Engineer: What surface does the binder cover on this ribbon-helix-helix domain-containing protein?

Analyst: An arginine-rich stretch of beta strands and the start of a nearby helix. The minibinder meets it with two helices and a strand. Every structure and outcome here is a model's prediction, not a laboratory measurement.

Engineer: The target sequence is: MCELYVKADPILYESRSRSLRIHGVVTTLRLENQFWDILREIAEVDGMTTNQLIAKLYEEVMDFRGEVVNFASFLRVSCTRYLAQKAGRQVPLRVVGTAV

The starting binder is: GLYRQFPSRNDALQFLFELTARALGLDSVDELDAEHDVEIDLQTVPGDDGDDDVYLVFRFEGRDTLTINITDPANDEDTVLRYLEEYLRRVAQ

A model of the two together, with the target as the first chain:
């Protein structure tokens, strides 16, 4: 078994809930601790708090797609894309929906 | 306790964001969102008498977790604010 995966500290994949405000409406998200750590890192790069980043991402998804579906999954995928890009990997960009 | 003052979980959470901003001496909840990474959650646990206990679970910028039973009659608004202020003084060195 690869030490990178099997010996990872279990706290990393324990889930934690956090409540945040989006346009004054309270929403609760539940993500694994490692994803909260990555979201904090992404937010720090952009000079904002984790809660601000998440609220901004929610708004941008809503603006781009007209709806937010499975936001927790969107956030987890965003974290993996961030890590891949940070590591120098080519991260495919897909434009879904209408360009016009 | 403090939790009984609210008709819903979300109303309680909104108030707890406001209380946290007050404990930090901020002018608004929007300023709280812009200035600090705070984690606020409510956890419900079966209570001794068959009613649920509700705990405030709070972390300031990744530091130690503060947990307060906000259904406990002793933990009114002023008491919870005092606990938040004491915790914040300790972790925001």
């Amino acid at each position: 078994m690869c030490e990178l995966y099997v010996k990872a500290d279990p706290i990393l994949y324990e889930s934690r809930s956090r409540s945040l405000r989006i346009h004054g409406v309270v929403t609760t998200l539940r993500l694994e601790n490692q994803f909260w750590d990555i979201l904090r890192e992404i937010a720090e790069v952009d000079g904002m708090t984790t809660n601000q980043l998440i609220a901004k991402l929610y708004e941008e998804v809503m603006d781009f797609r007209g709806e937010v579906v499975n936001f927790a999954s969107f956030l987890r995928v965003s974290c993996t894309r961030y890590l891949a890009q940070k590591a120098g990997r080519q991260v495919p960009l897909r434009v879904v929906g209408t360009a016009v | 306790g403090l939790y009984r003052q609210f008709p819903s979980r979300n109303d309680a959470l909104q108030f707890l964001f406001e209380l946290t901003a007050r404990a930090l001496g901020l002018d608004s909840v929007d300023e709280l969102d812009a200035e600090h990474d705070v984690e606020i959650d409510l956890q419900t646990v079966p209570g001794d008498d068959g009613d649920d206990d509700v705990y405030l679970v709070f972390r300031f910028e990744g530091r130690d977790t503060l947990t307060i039973n906000i259904t406990d009659p002793a933990n009114d608004e002023d008491t919870v604010l005092r606990y938040l202020e004491e915790y914040l003084r300790r972790v925001a060195q």

How do they fit together?

Analyst: The binder's first helix lies over target S19, L20, R21 and V26, and its second offers acids to R21. Its first strand pairs backbones with the target at S19 and runs past R16 and R18.

Engineer: What does E39D do in that binder strand?

Analyst: Predicted binding is about the same. E39 forms salt bridges with target R16 and R18. The shorter aspartate keeps the R16 bridge but only rests against R18, and binder D37 loses contact with target T50. The starting design stays.

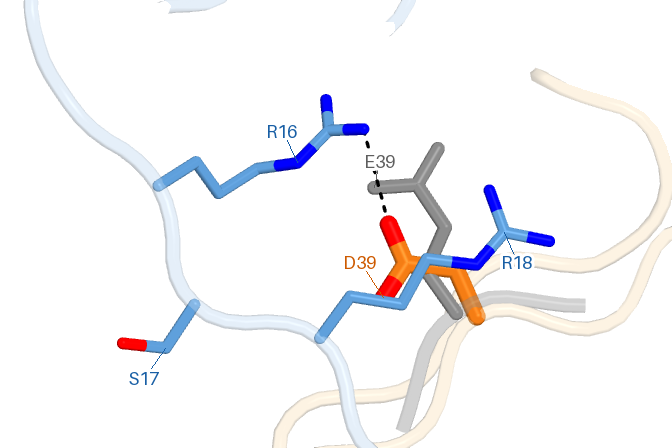
E39D near target R16, S17 and R18, with the old side chain gray, the new one orange and target residues blue. Only one of the repeated predictions is pictured each time, with dashes for its possible hydrogen bonds; the text goes by what most predictions agree on, which may be fewer bonds.

Engineer: And D33A, in the second helix?

Analyst: That mutant is predicted to bind far worse. D33 makes a salt bridge with target R21 and a backbone hydrogen bond to T49. With alanine there is no reliable pose, which suggests the acidic side chain helps seat the binder.

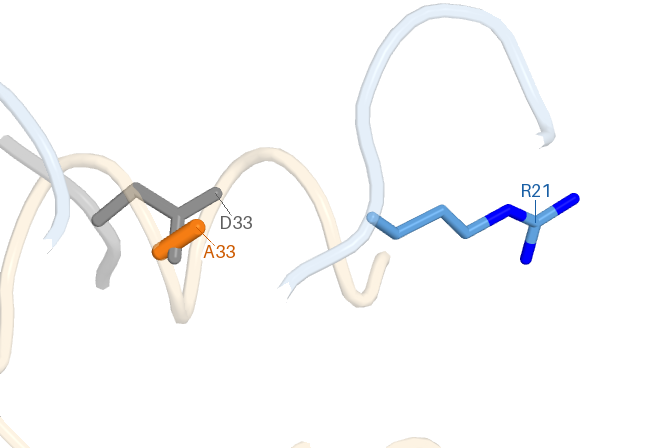
D33A beside target R21.

Engineer: What about Q14E+I40M, in the first helix and first strand?

Analyst: Predicted binding is stronger, and this becomes the best design so far. Position 14 still leans on target V26, now joined by binder N10. M40 keeps the backbone pairing with S19, though another hydrogen bond to it goes. Extra negative charge may suit this basic surface, but neither swap can be credited alone.

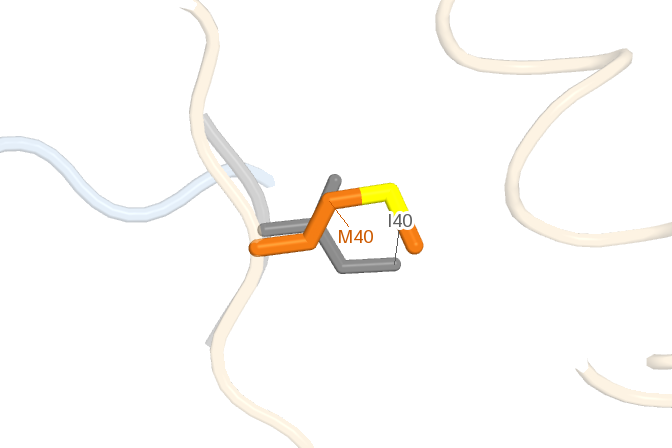
I40M, with no target residue close enough to draw.

Engineer: On that design, what does D33E do?

Analyst: It is predicted to be harmful. The backbone bond to target T49 survives, but the salt bridge with R21 goes. The charge is unchanged, so the extra methylene may simply fit this spot less well.

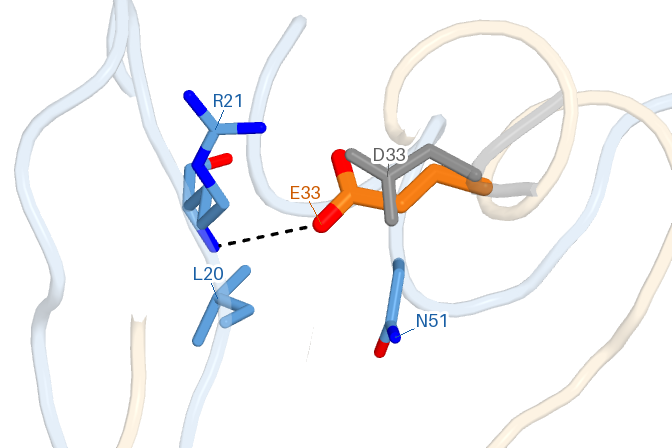
D33E near target L20, R21 and N51.

Engineer: How does H36Q+D41Y fare?

Analyst: Predicted binding is much weaker. Loop position 36 only grazes target T49 either way, and strand position 41 lies against S17 either way. Binder M40 even gains a hydrogen bond to S19, so the contacts don't explain the drop. A bulky ring replacing an acid is one suspect, but the swaps aren't separated.

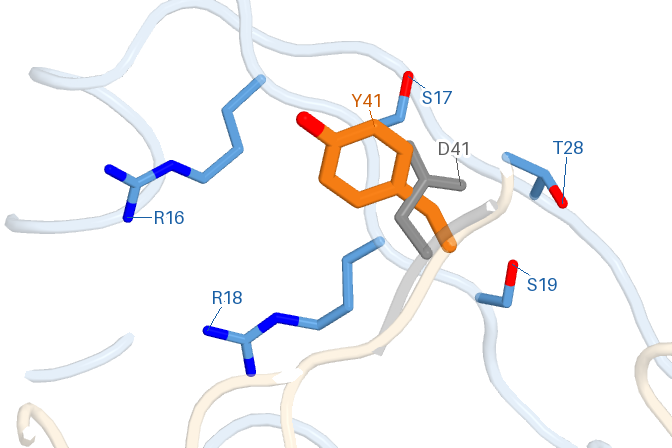
D41Y near target R16, S17, R18, S19 and T28.

Engineer: And E14M+D33E, one swap in each of those helices?

Analyst: This pair is predicted to bind worse. M14 touches target R21 as well as V26, while E33 lies against R21 and keeps both the salt bridge and the T49 bond. Both mutants with E33 fall behind, with or without that bridge, so a lost bridge can't be the whole explanation. Removing the charge at 14 may also matter.

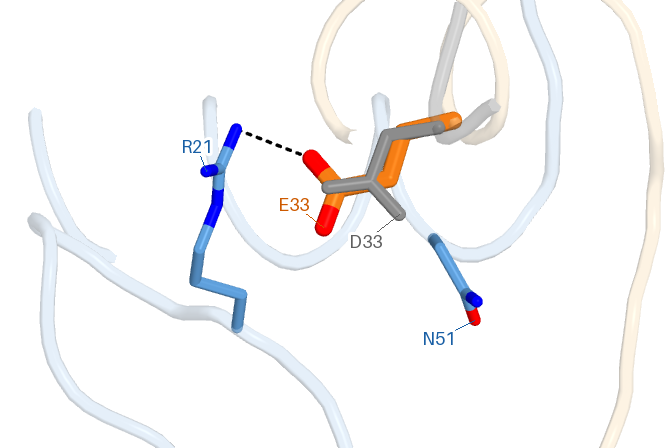
D33E beside target R21 and N51.

Engineer: What happens with D41A?

Analyst: The swap is predicted to be harmless, though it isn't adopted. Aspartate rests on target S17, whereas alanine just brushes S17 and S19. The acid seems dispensable here, so if tyrosine caused trouble earlier, its size is the likelier reason.

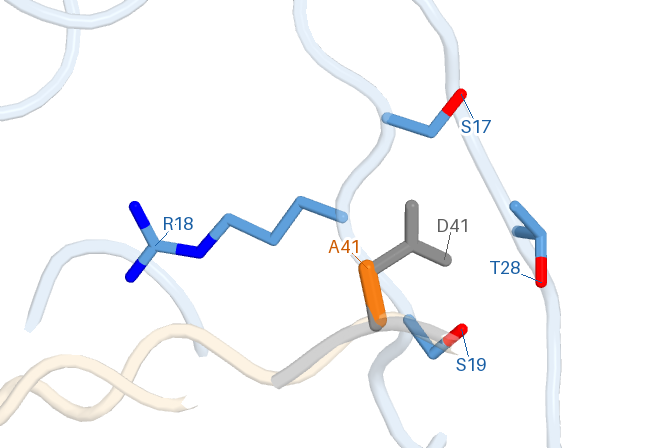
D41A near target S17, R18, S19 and T28.

Engineer: And E35Q, in the second helix?

Analyst: Predicted binding is essentially unchanged, so E35 stays. Both side chains only skim target T49. An amide of similar shape apparently serves as well as the acid at this edge.

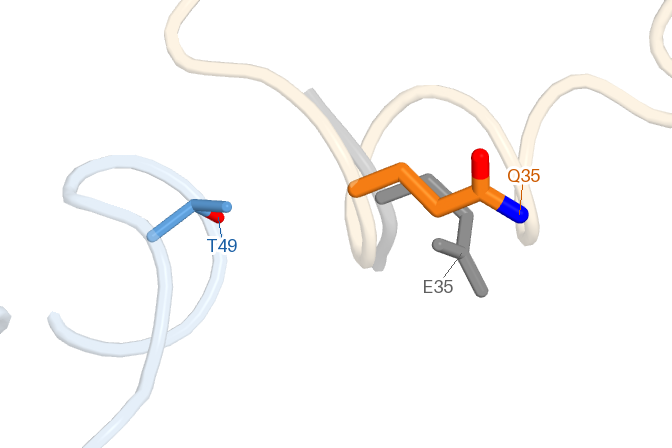
E35Q beside target T49.

Engineer: What does E39D do now that the binder carries Q14E+I40M?

Analyst: Here it is predicted to be helpful, giving a new best design so far. In this background E39 only rests against target R18, with no salt bridge. D39 keeps that contact and bridges to R16. Binder V38 gains a backbone hydrogen bond to R18, while D37 loses its bond to T50. The same swap made no difference earlier, perhaps because glutamate then already bridged both arginines.

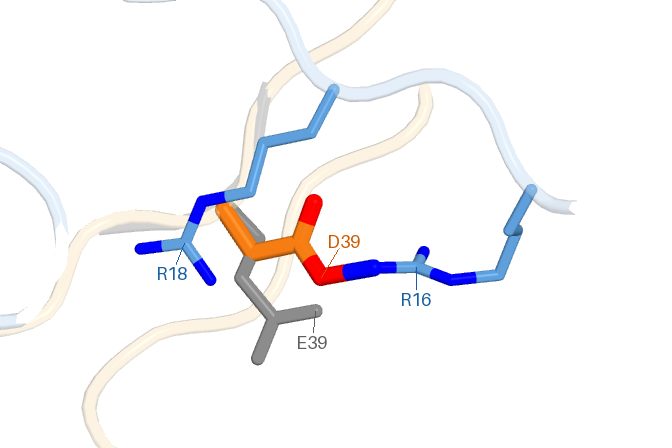
E39D beside target R16 and R18.

Engineer: How about E35I on top of that?

Analyst: The mutant is predicted to bind worse. Isoleucine, like glutamate, hardly reaches target T49, so the contacts offer no explanation. Since glutamine was tolerated, a greasy, beta-branched side chain may be a poor match for this helix position.

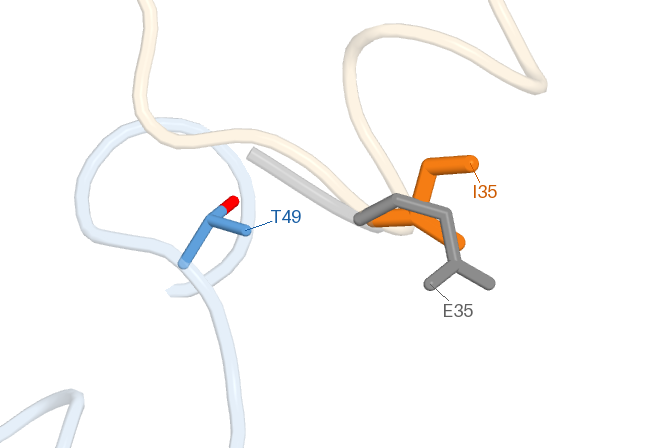
E35I beside target T49.

Engineer: And D64P, in a binder loop?

Analyst: It is predicted to be harmless, with no gain to carry forward. Neither residue makes lasting contact with the target, and the loop seems to accept proline's restricted backbone.

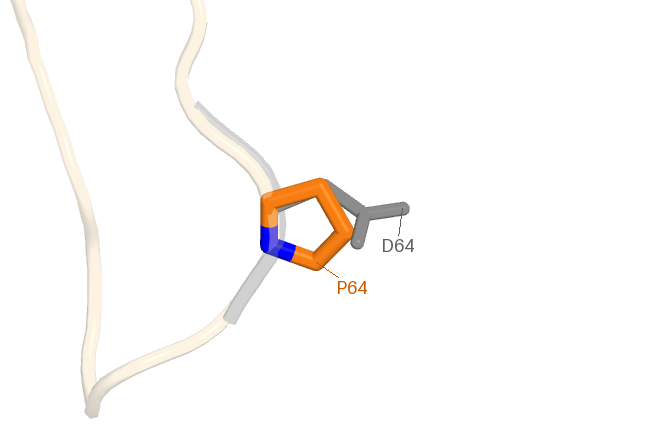
D64P, with no target residue close enough to draw.

Engineer: What comes of N10W+D37T+E61W?

Analyst: Predicted binding is far weaker, and the model finds no dependable pose. Beforehand, binder N10 rests on target V26, loop residue D37 bridges to R18, and loop residue E61 has no stable target contact. Losing the bridge or adding two large rings could be responsible, but the three swaps can't be disentangled.

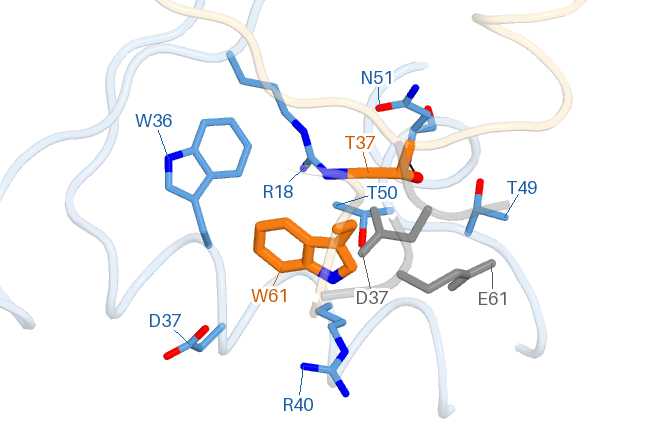
Binder D37T+E61W near target R18, W36, D37, R40, T49, T50 and N51.

Engineer: And F17M+D51E+F58L?

Analyst: That mutant is predicted to bind better and takes over as the best design so far. In the first helix, F17 covers target S19, L20 and R21, whereas M17 covers S19, L20 and V26. Binder E14 and E18 gain salt bridges with R21, and D33 gains a hydrogen bond to target N51. Removing the ring may open R21 to those acids. Binder positions 51 and 58, in the second strand, make no lasting target contact, but they could contribute through the fold.

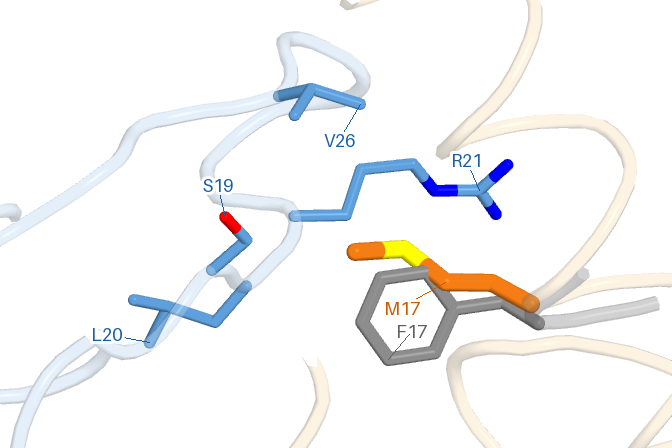
F17M near target S19, L20, R21 and V26.

Engineer: From there, what does L13W+M17I+V38I do?

Analyst: The combination is predicted to be very harmful. W13 spreads from target S19 and V26 onto L20 and R21, while I17 loses the contacts methionine had. In the strand, I38 keeps the backbone bond to N51 but loses the one to R18, and binder R59 comes near the like-charged R16. Binder R9 and E14 add contacts with S19 and V26, to no avail. Tryptophan may be displacing its neighbor, though no single swap can be blamed.

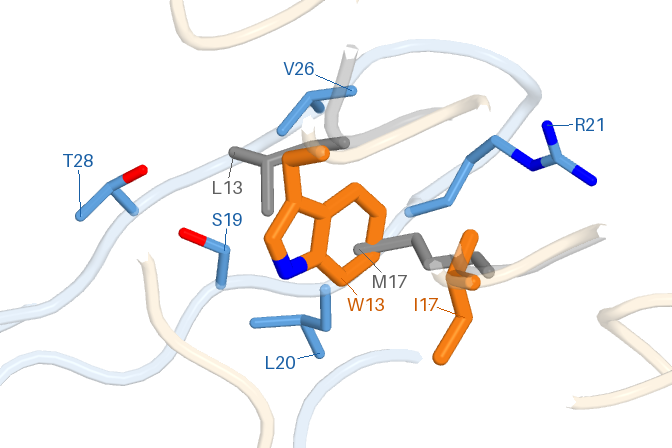
L13W+M17I near target S19, L20, R21, V26 and T28.

Engineer: What about D37W by itself?

Analyst: Predicted binding is much weaker. The salt bridge with target R18 gives way to a ring lying against R16, R18 and W36, with a hydrogen bond to the S17 backbone. The binder shifts and picks up bonds to G24, N51 and R18, but its first helix loses the contacts of R9 with T28, N10 with V26 and L13 with S19. The new contacts apparently don't make up for the original seating.

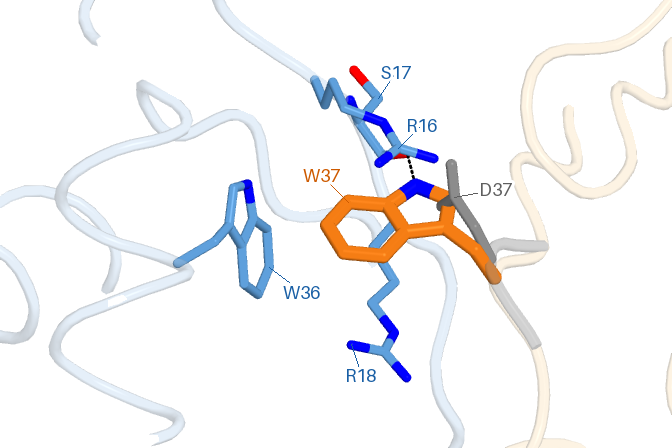
D37W near target R16, S17, R18 and W36, with the old binder laid onto the new pose.

Engineer: How does N10L+D41H do?

Analyst: It is predicted to bind far worse. L10 sits on target V26 as asparagine does. H41 still touches S17 but trades aspartate's hydrogen bond to S19 for one to the S17 backbone, and binder R9 loses its bond to T28. Both mutants with a ring at 41 fare badly while alanine is tolerated, which suggests limited room, although each carries a second swap.

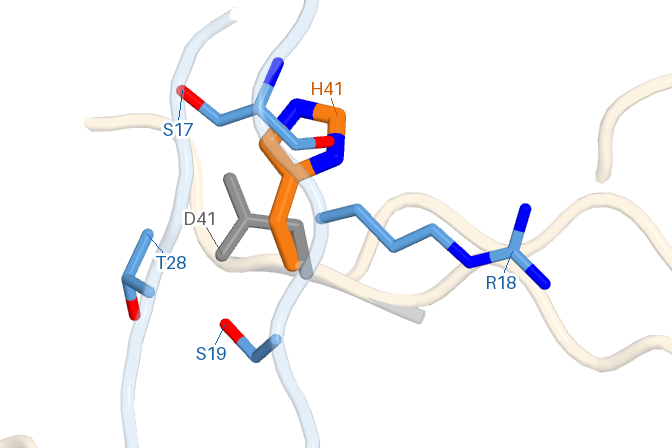
D41H near target S17, R18, S19 and T28.

Engineer: And E14P, in the first helix?

Analyst: Proline is predicted to be very harmful. E14 lies against target R21 and forms a salt bridge with it. P14 touches V26 instead, and binder N10 loses its own contact with V26. Proline removes the charge and lacks the backbone NH a helix needs, so it probably distorts this one too.

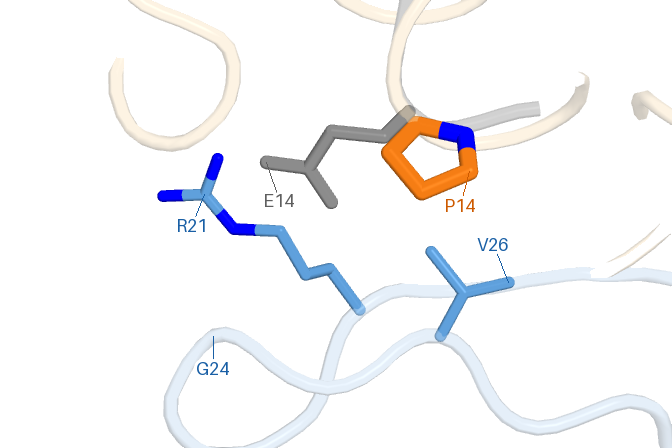
E14P near target R21, G24 and V26.

Engineer: Which design is best overall?

Analyst: The one carrying Q14E+F17M+E39D+I40M+D51E+F58L. It is predicted to bind far better than the start, with a confidently modelled interface.

Its sequence is: GLYRQFPSRNDALEFLMELTARALGLDSVDELDAEHDVDMDLQTVPGDDGEDDVYLVLRFEGRDTLTINITDPANDEDTVLRYLEEYLRRVAQ

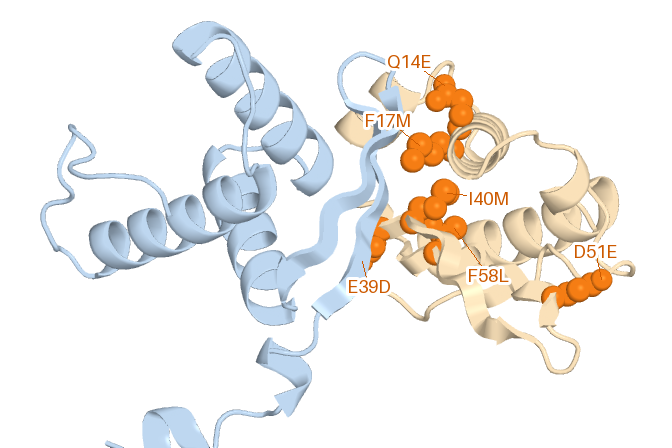
The final complex, target pale blue and binder pale orange, with side chains that differ from the start as orange spheres.

Engineer: So what does this target want from a binder?

Analyst: The predictions favor acids around its arginines. Binder E14, E18 and D30 surround target R21, D37 meets R18, and D39 bridges R16 and R18. Length matters too: aspartate is preferred at 33, beside target T49 and N51, and at 39 in the improved background.

They also favor moderately sized hydrophobic side chains, L13 and M17, over the target's S19 to V26 patch, with R9 bonding to T28. Along the strand, binder V38 and M40 supply backbone hydrogen bonds, and position 41 accepts a small residue, charged or not. Position 35 does best when polar.

The swaps to avoid are alanine or glutamate at 33, proline at 14, isoleucine at 35 and tryptophan at 37. Rings at 10, 13 and 41 are also suspect, though they appear only alongside other swaps. On this surface, the predictions favor compact, well-placed side chains over added bulk.